A minibinder for Methylobacterium polyhydroxyalkanoic acid synthase

The binder covered a largely hydrophobic surface on polyhydroxyalkanoic acid synthase from Methylobacterium, formed by two helical stretches and a loop carrying a methionine. All structures and binding effects described here were computed, and none was measured.

Target sequence: MAKPLVVVIPYQIGRAEARRRIDARLGQGRDLVQKAGLTMQDPVWDGDTLAFVVGAMGQTVTGTIAVDDEAARVEVKLPMLLGMFSGKVGQVIADKGGELFAA

Starting binder, 89 residues: MNFTILKLSDDFYFLRDGDNAVLSASDGDRVIFAVSFPDPDTGERVIVPVYYDKKDGEFYPDEEYTEYYTDDVIERAKEIAREVLESLQ

The two are predicted to dock like this:
Amino acid sequence: MAKPLVVVIPYQIGRAEARRRIDARLGQGRDLVQKAGLTMQDPVWDGDTLAFVVGAMGQTVTGTIAVDDEAARVEVKLPMLLGMFSGKVGQVIADKGGELFAA
Amino acid sequence: MNFTILKLSDDFYFLRDGDNAVLSASDGDRVIFAVSFPDPDTGERVIVPVYYDKKDGEFYPDEEYTEYYTDDVIERAKEIAREVLESLQ
Repeated sequence: MAKPLVVVIPYQIGRAEARRRIDARLGQGRDLVQKAGLTMQDPVWDGDTLAFVVGAMGQTVTGTIAVDDEAARVEVKLPMLLGMFSGKVGQVIADKGGELFAA
Repeated sequence: MNFTILKLSDDFYFLRDGDNAVLSASDGDRVIFAVSFPDPDTGERVIVPVYYDKKDGEFYPDEEYTEYYTDDVIERAKEIAREVLESLQ
């Protein structure tokens, strides 16, 4: 049973600016994923929640970024065989999210 | 091997060489790997967890998952992990 990985990234920039920064980086993120030989479906906004899907190692990694006024909540469903990396993935999300949302 | 390396963070990498794909991270006294390749007997893609113990210098399969894989698959995964570690040095 694979539990979702959840990372909350606090910020001071507000919901609108956080969403703008995420949108500005979607193309760059897709390009990096594709250069690594992975697959990525176009991310989809549903309200203030962005949904994404990445294919890697024959597995599907799904997740969401729920943007709120003071924080973004990132939820990632890692396949069970990759569960041993959940701590590292969480750390990367927290670090990169913190950099992205820095004032 | 001739890996394409994507650095995810310090000591955390995704590597690819043809059909071989590897996720690699340092974890205290270990380096952990998820080694993925098509099983040569079945054609199905496997993901084999492996770790390198820095204290004794040896590679081990993660015992929780290894009873399902054949010895050949496990040894191939360990071989790939060793080449990844050497590539990252």

The binder laid a beta sheet across this surface. Its F12, L23, A25, I32 and A34 gathered around target F85, on one helix, while its I47, P49 and Y65 met target L81 or M84 nearby. Binder F14, A21, S36 and R45 surrounded target M57, and binder L6 reached target A36 on the other helix. Each round altered the incumbent, meaning the best binder up to that point.

Round 1 tried A21→Q on the binder's third strand, where alanine rested against target M57. In the presence of A21→Q, predicted binding appeared enhanced, and this design became the incumbent. Glutamine kept the packing and added a hydrogen bond to the M57 backbone. The gain probably came from a side chain long enough to lie along the methionine and bring an amide to its main chain.

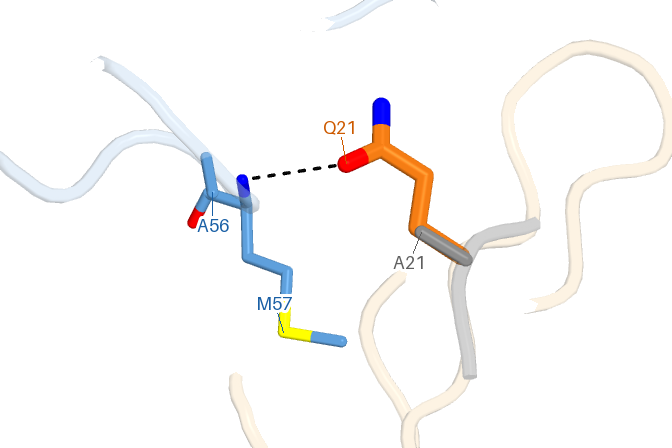
A21→Q beside target A56 and M57, with the old side chain gray, the new one orange and target residues blue. Here and below, any dashes link polar atoms that lie close in one sampled model; some don't hold up in repeat predictions, and the text doesn't count them.

Round 2 combined L6→Q on the first strand with Y65→G in a loop. The leucine had touched target L32 and A36, and the tyrosine target L81. On the predictions, I'd call the pair a loser for binding, and it was dropped. Glutamine only grazed target K35 and A36, glycine hardly reached L81, and binder S26 lost its backbone hydrogen bond to target K88. Reduced hydrophobic cover was a plausible cause, though neither substitution was tested alone.

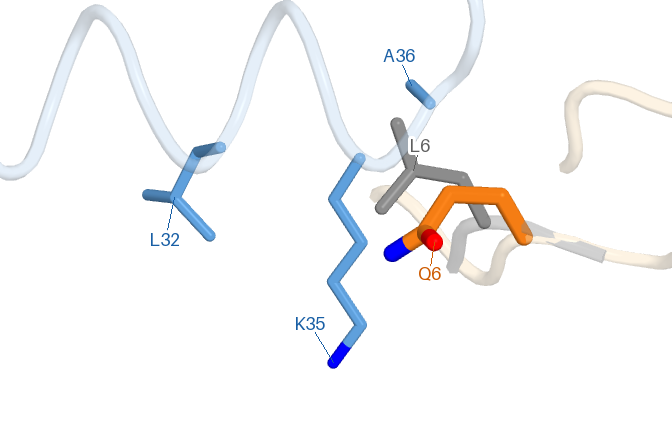
L6→Q beside target L32, K35 and A36.

Round 3 made Q21→N, shortening the side chain that packed against target M57 and bonded to its backbone. In this binder, Q21→N reduced predicted binding, so glutamine stayed. Asparagine still touched M57 but made no hydrogen bond, presumably because its amide fell one methylene short.

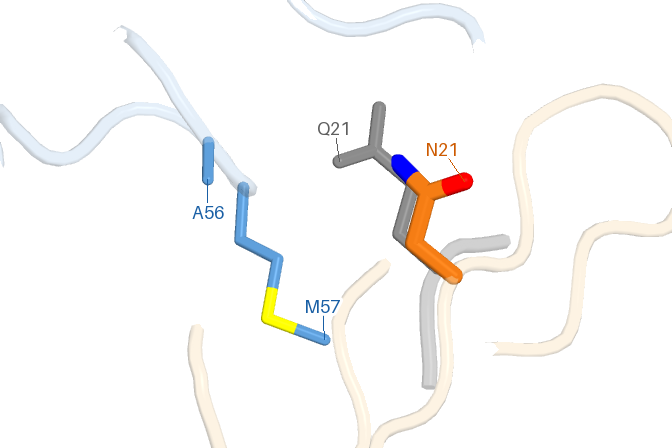
Q21→N beside target A56 and M57.

Round 4 put P49→K on the fifth strand, where proline lay against target L81 and M84. Due to P49→K, the modelled interaction was undermined, and the incumbent stood. Lysine merely brushed M84, and contacts elsewhere with target A36, M57 and K88 were lost. Replacing a compact, rigid ring with a flexible, charged chain may have unsettled the way the whole sheet sat.

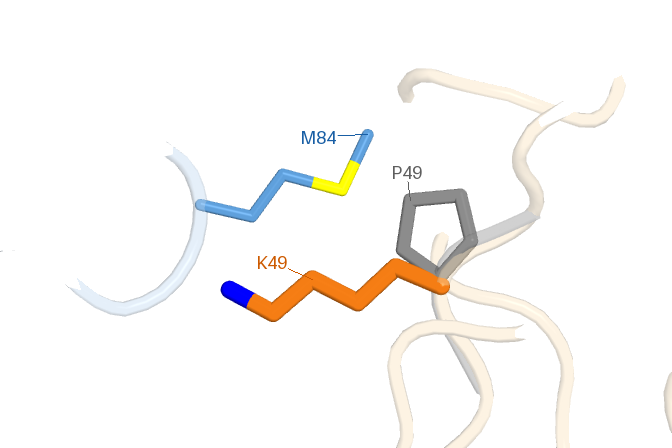
P49→K beside target M84, with the old binder laid onto the new pose.

Round 5 tested S24→F at a third-strand serine that scarcely touched target F85. The predicted effect was that binding got neither stronger nor weaker, and serine was retained. The ring made no more of F85 than serine had, suggesting that this side chain pointed away from the interface. Elsewhere, binder D11 gained a salt bridge with target K88, while binder L23 lost target L82.

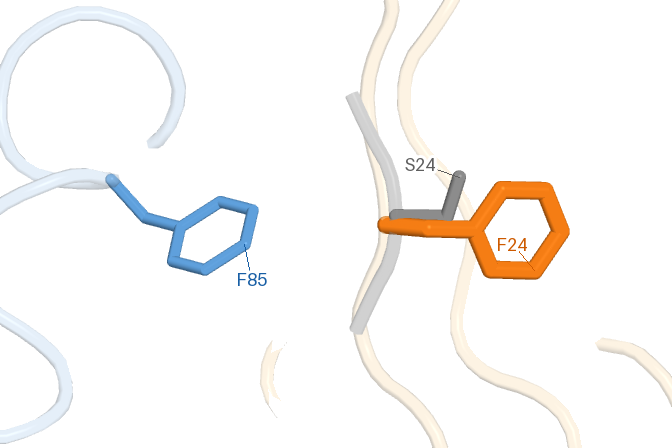
S24→F near target F85.

Round 6 made F12→Y on the second strand, where phenylalanine nestled among target F85, K88, V89 and V92. The F12→Y form was predicted to grip the target far less tightly and was rejected. Tyrosine touched the same residues, so the contacts alone did not explain the drop. One possibility is that its hydroxyl was buried among nonpolar groups, giving up water without finding a hydrogen-bond partner.

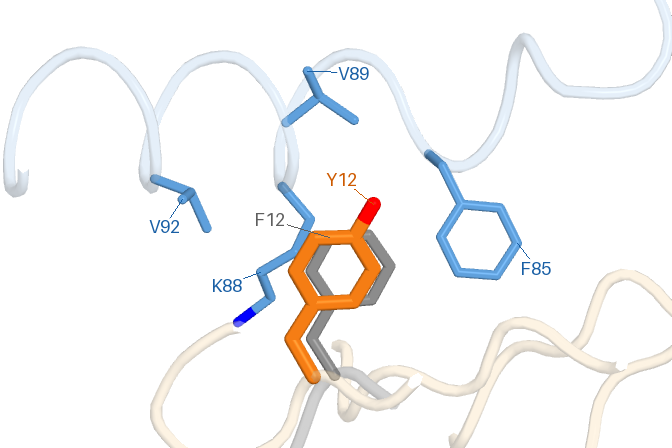
F12→Y among target F85, K88, V89 and V92.

Round 7 paired F14→I on the second strand with L23→Y on the third. The phenylalanine had covered target A36, L38 and M57, and the leucine target M57, L82 and F85. With both present, computed binding appeared greatly diminished, and neither was kept. Isoleucine managed only a glancing contact with L38, while tyrosine held M57 and F85 but lost L82. A gap left by the ring, a bulky polar group in a hydrophobic spot, or both could have been responsible.

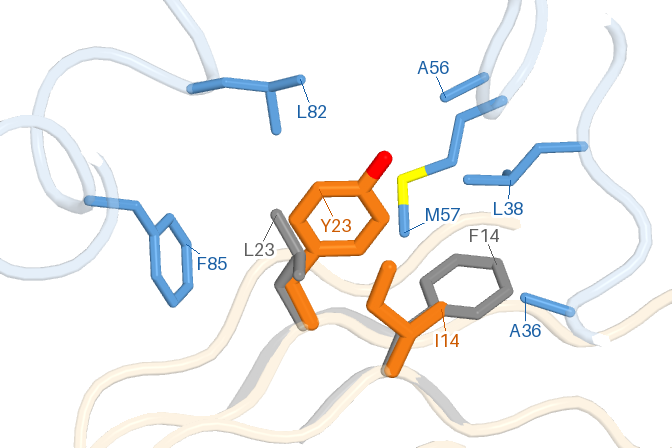
L23→Y and F14→I with target A36, L38, A56, M57, L82 and F85.

Round 8 reversed a charge with E83→K, at a position on the binder's helix that had no lasting contact with the target. I'd call E83→K neutral for predicted binding, and it was not adopted. Lysine found no partner on the target either, probably lying too far away for its charge to matter.

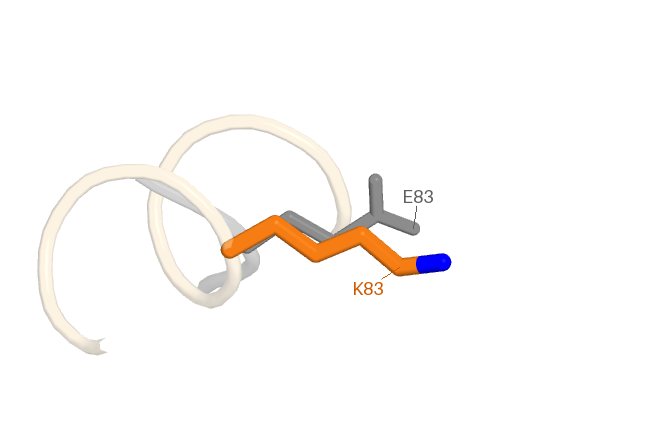
E83→K, with no target residue close enough to draw.

Round 9 tried S36→K on the fourth strand, where serine sat against target M57. In this binder, S36→K lowered computed binding, leaving the incumbent in place. Lysine kept the packing and bonded to the M57 backbone, and binder Y65 bonded to the backbone of target M80. However, binder L23 came away from target M57 and L82, and binder S26 lost its bond to target K88. Accommodating the long chain seems to have cost more than the new bonds returned.

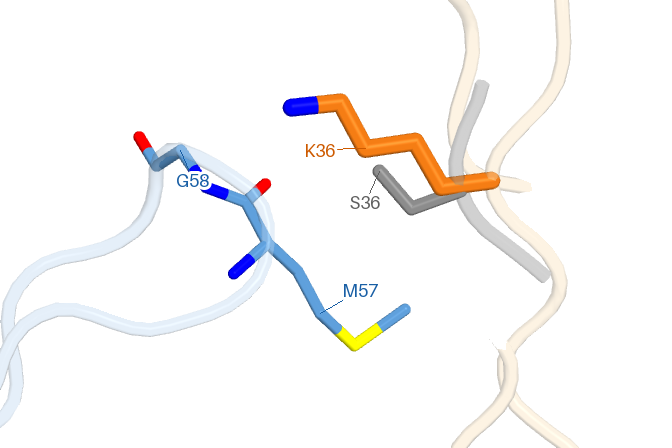
S36→K beside target M57 and G58.

Round 10 combined S36→A with Y65→T, replacing residues that touched target M57 and L81, respectively. The pair left the predicted strength of the interaction essentially undisturbed and was not carried forward. Alanine still met M57, whereas threonine had no steady hold on the target. Binder R16 gained packing with target G37, and binder R45 lost M57. Unless opposing effects cancelled, a small residue sufficed at binder position 36 and the tyrosine was dispensable.

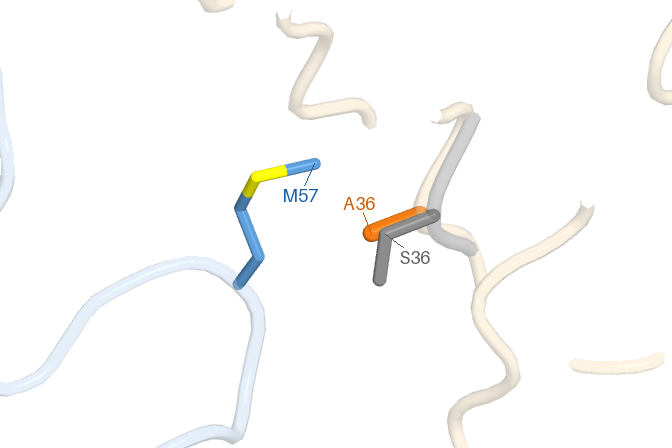
S36→A beside target M57.

Round 11 made Q21→I, again replacing the glutamine that lay along target M57 and bonded to its backbone. The expected effect was that binding got weaker, so glutamine remained. Isoleucine preserved the packing but could not supply the bond. Binder F14 also lost M57, although binder R16 gained a backbone bond at target G37. Together with alanine and asparagine, this suggested that the position needed both reach and a polar tip.

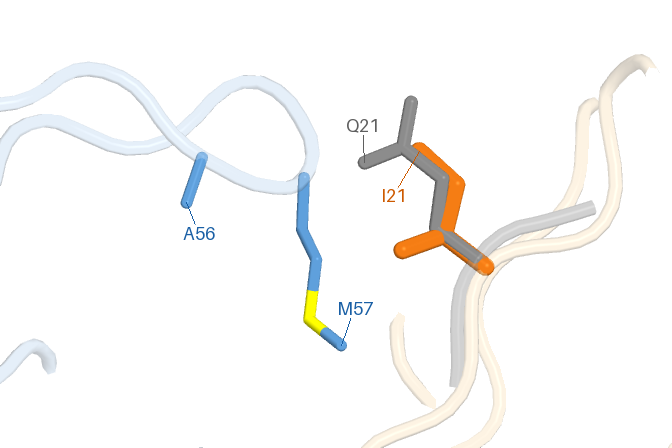
Q21→I beside target A56 and M57.

Round 12 introduced A34→P on the fourth strand, where alanine faced target F85. In the model, the A34→P form held the target far less tightly, and it was discarded. Proline touched target M57 and L82 as well as F85, but binder F14 lost target A36 and binder I32 lost target M84. Proline lacks a backbone NH and fits poorly within a sheet, so distortion of the strand was a likely cause.

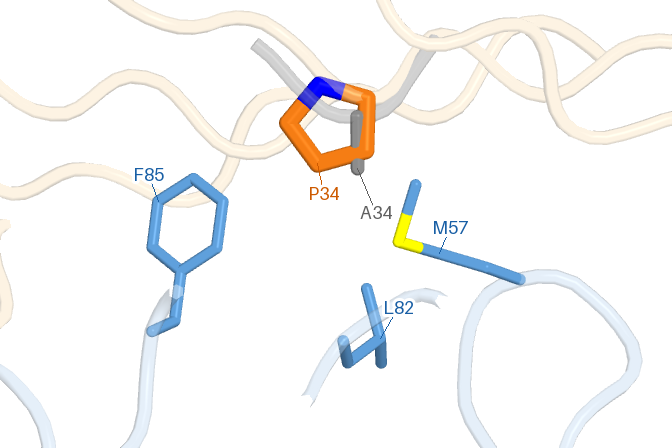
A34→P among target M57, L82 and F85.

Round 13 tested F33→K on the same strand, where phenylalanine only skimmed target M84 and F85. In the presence of F33→K, predicted binding appeared unaffected, and the incumbent stood. Lysine remained at the fringe of F85, binder D11 paired with target K88, and binder L23 lost target L82. Side chains alternate faces along a strand, so this one probably pointed away while its neighbours faced the target.

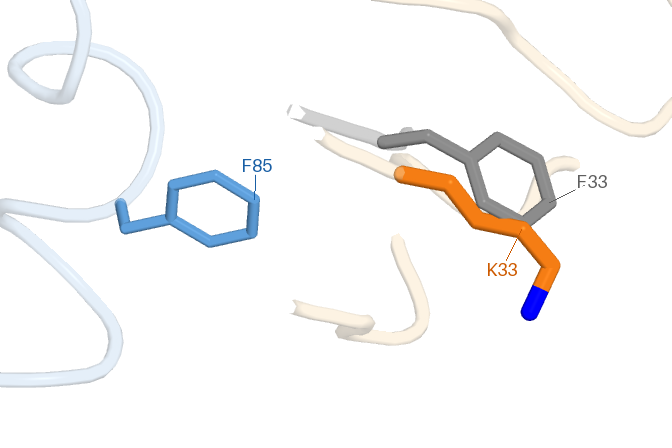
F33→K near target F85.

Round 14 made A25→V at a third-strand alanine touching target F85 and K88. I'd call A25→V neutral for modelled binding, and alanine was kept. Valine met the same residues, while other parts of the binder lost contacts with target A36, M84 and K88. The added bulk was apparently tolerated without bringing any advantage.

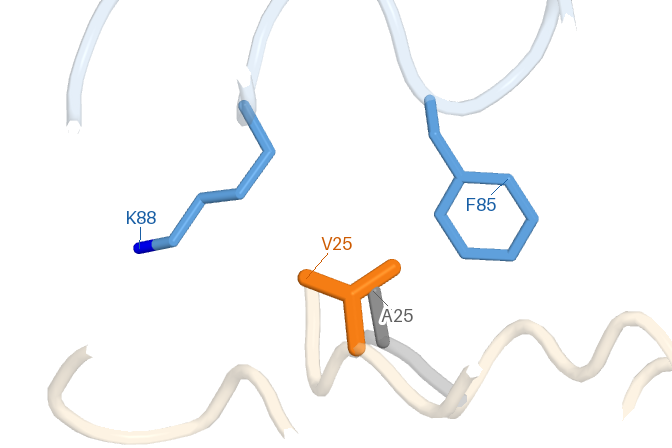
A25→V beside target F85 and K88.

Round 15 tried F12→I, removing the ring that lay among target F85, K88, V89 and V92. In this binder, F12→I reduced predicted binding and was set aside. Isoleucine held only K88, and binder L23 and A25 also lost packing, which a salt bridge from binder D11 to target K88 did not offset. Read alongside tyrosine, the result suggested a pocket suited to a full aromatic ring with no polar tip.

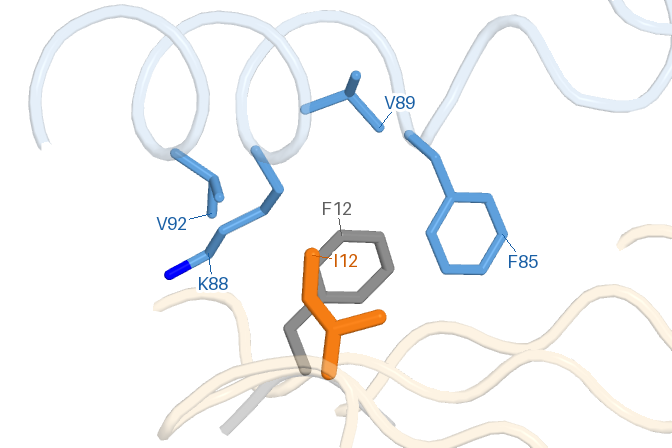
F12→I with target F85, K88, V89 and V92.

Round 16 placed A34→E at the alanine facing target F85. Due to A34→E, the computed interaction was undermined, and alanine stayed. Glutamate reached target L82, M84 and F85, but binder L23 lost L82 and binder P49 lost M84. It probably crowded its neighbours while burying a charge among hydrophobic side chains. As with proline, touching more of the target did not make a better design.

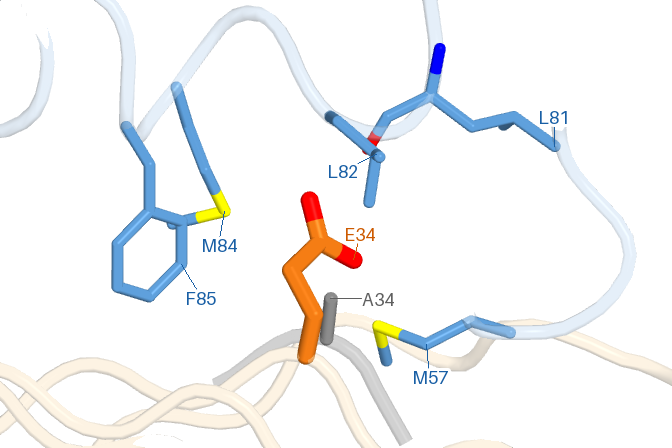
A34→E among target M57, L81, L82, M84 and F85.

Round 17 made I47→L on the fifth strand, where isoleucine contacted target M57, Q59 and L81. The predicted effect was that binding got stronger, and this design became the incumbent. Leucine kept those partners and added target L82. Binder S36 gained a bond to the M57 backbone and binder Y65 reached target M80, although binder L6 lost target A36 and binder L23 lost L82. Moving the branch point outward probably let an equally large hydrophobic group fit the surface better.

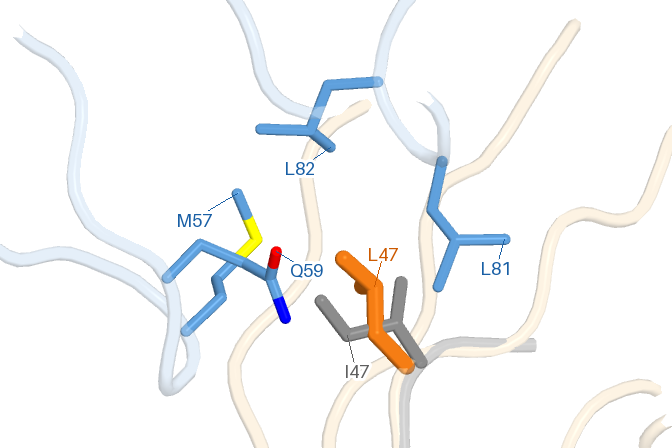
I47→L among target M57, Q59, L81 and L82.

Round 18 paired L6→F on the first strand with Y13→H on the second. In the incumbent, the leucine leaned on target L32, and the tyrosine had no persistent target contact. The doubly substituted form was predicted to grip more tightly and took over as incumbent. Phenylalanine lay against target K35 and A36, binder R16 gained a hydrogen bond to the K35 backbone, and histidine stayed off the interface. Better cover of this helix could explain the gain, but the contributions of the two substitutions were not separated.

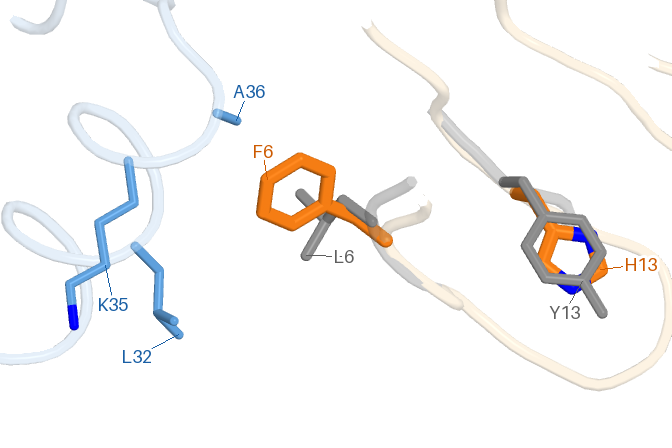
L6→F and Y13→H with target L32, K35 and A36.

Round 19 tested Y69→F at a loop tyrosine in marginal contact with target L81. In the presence of Y69→F, computed binding appeared unaffected, and tyrosine was retained. Phenylalanine made no sustained contact with the target, suggesting that the hydroxyl and its light touch had contributed little.

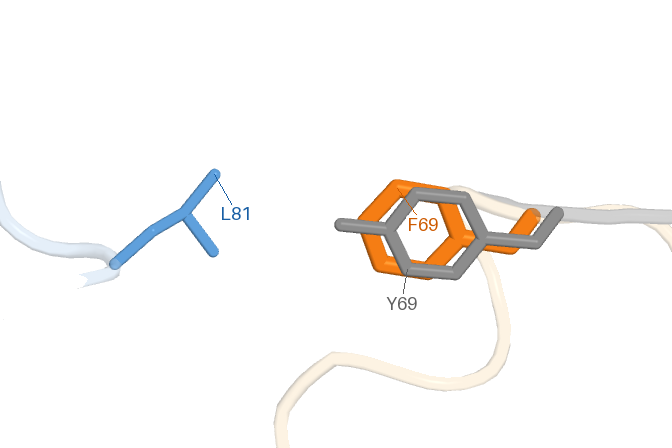
Y69→F near target L81.

The best design overall came from round 18 and carried L6→F, Y13→H, A21→Q and I47→L. It was predicted to bind far better than the starting binder, and its interface was modelled with confidence.

Final binder: MNFTIFKLSDDFHFLRDGDNQVLSASDGDRVIFAVSFPDPDTGERVLVPVYYDKKDGEFYPDEEYTEYYTDDVIERAKEIAREVLESLQ

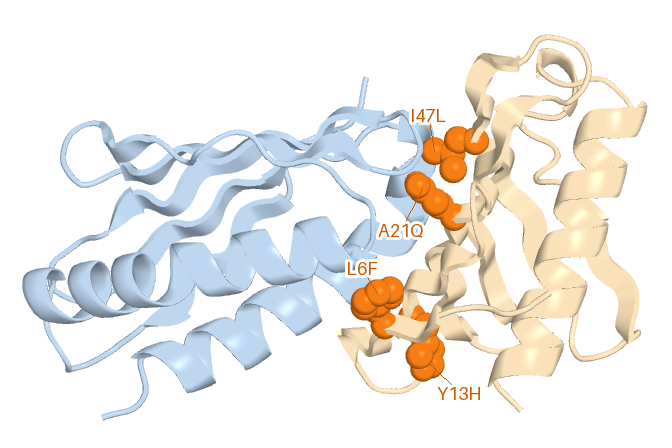
The whole final complex, with the target pale blue, the binder pale orange and side chains that differ from the start as orange spheres.

The predictions favor a binder with a closely fitted hydrophobic face over target M57 and F85, bordered by hydrogen bonds to the target's backbone. On the binder, that means phenylalanine at 12 for the pocket by target V89 and V92, glutamine at 21 to reach the M57 backbone, and leucine at 47 against target L81 and L82. They also favor alanine at binder position 34, a small residue at 36 and proline at 49. Binder F14 and L23 are worth keeping, as are F6 and H13, although the evidence for each comes from paired substitutions. Binder R16, never varied, supplied modelled bonds to the backbone of target K35 and A36.

The changes to avoid on the binder are a hydroxyl or a smaller branched chain at 12, a side chain unable to make the backbone bond at 21, proline or glutamate at 34, and lysine at 36 or 49. Binder positions 24, 25, 33, 69 and 83 accepted the substitutions tried with little change in predicted binding. Added contacts deserve caution when they come with a buried charge or a likely strain on the sheet.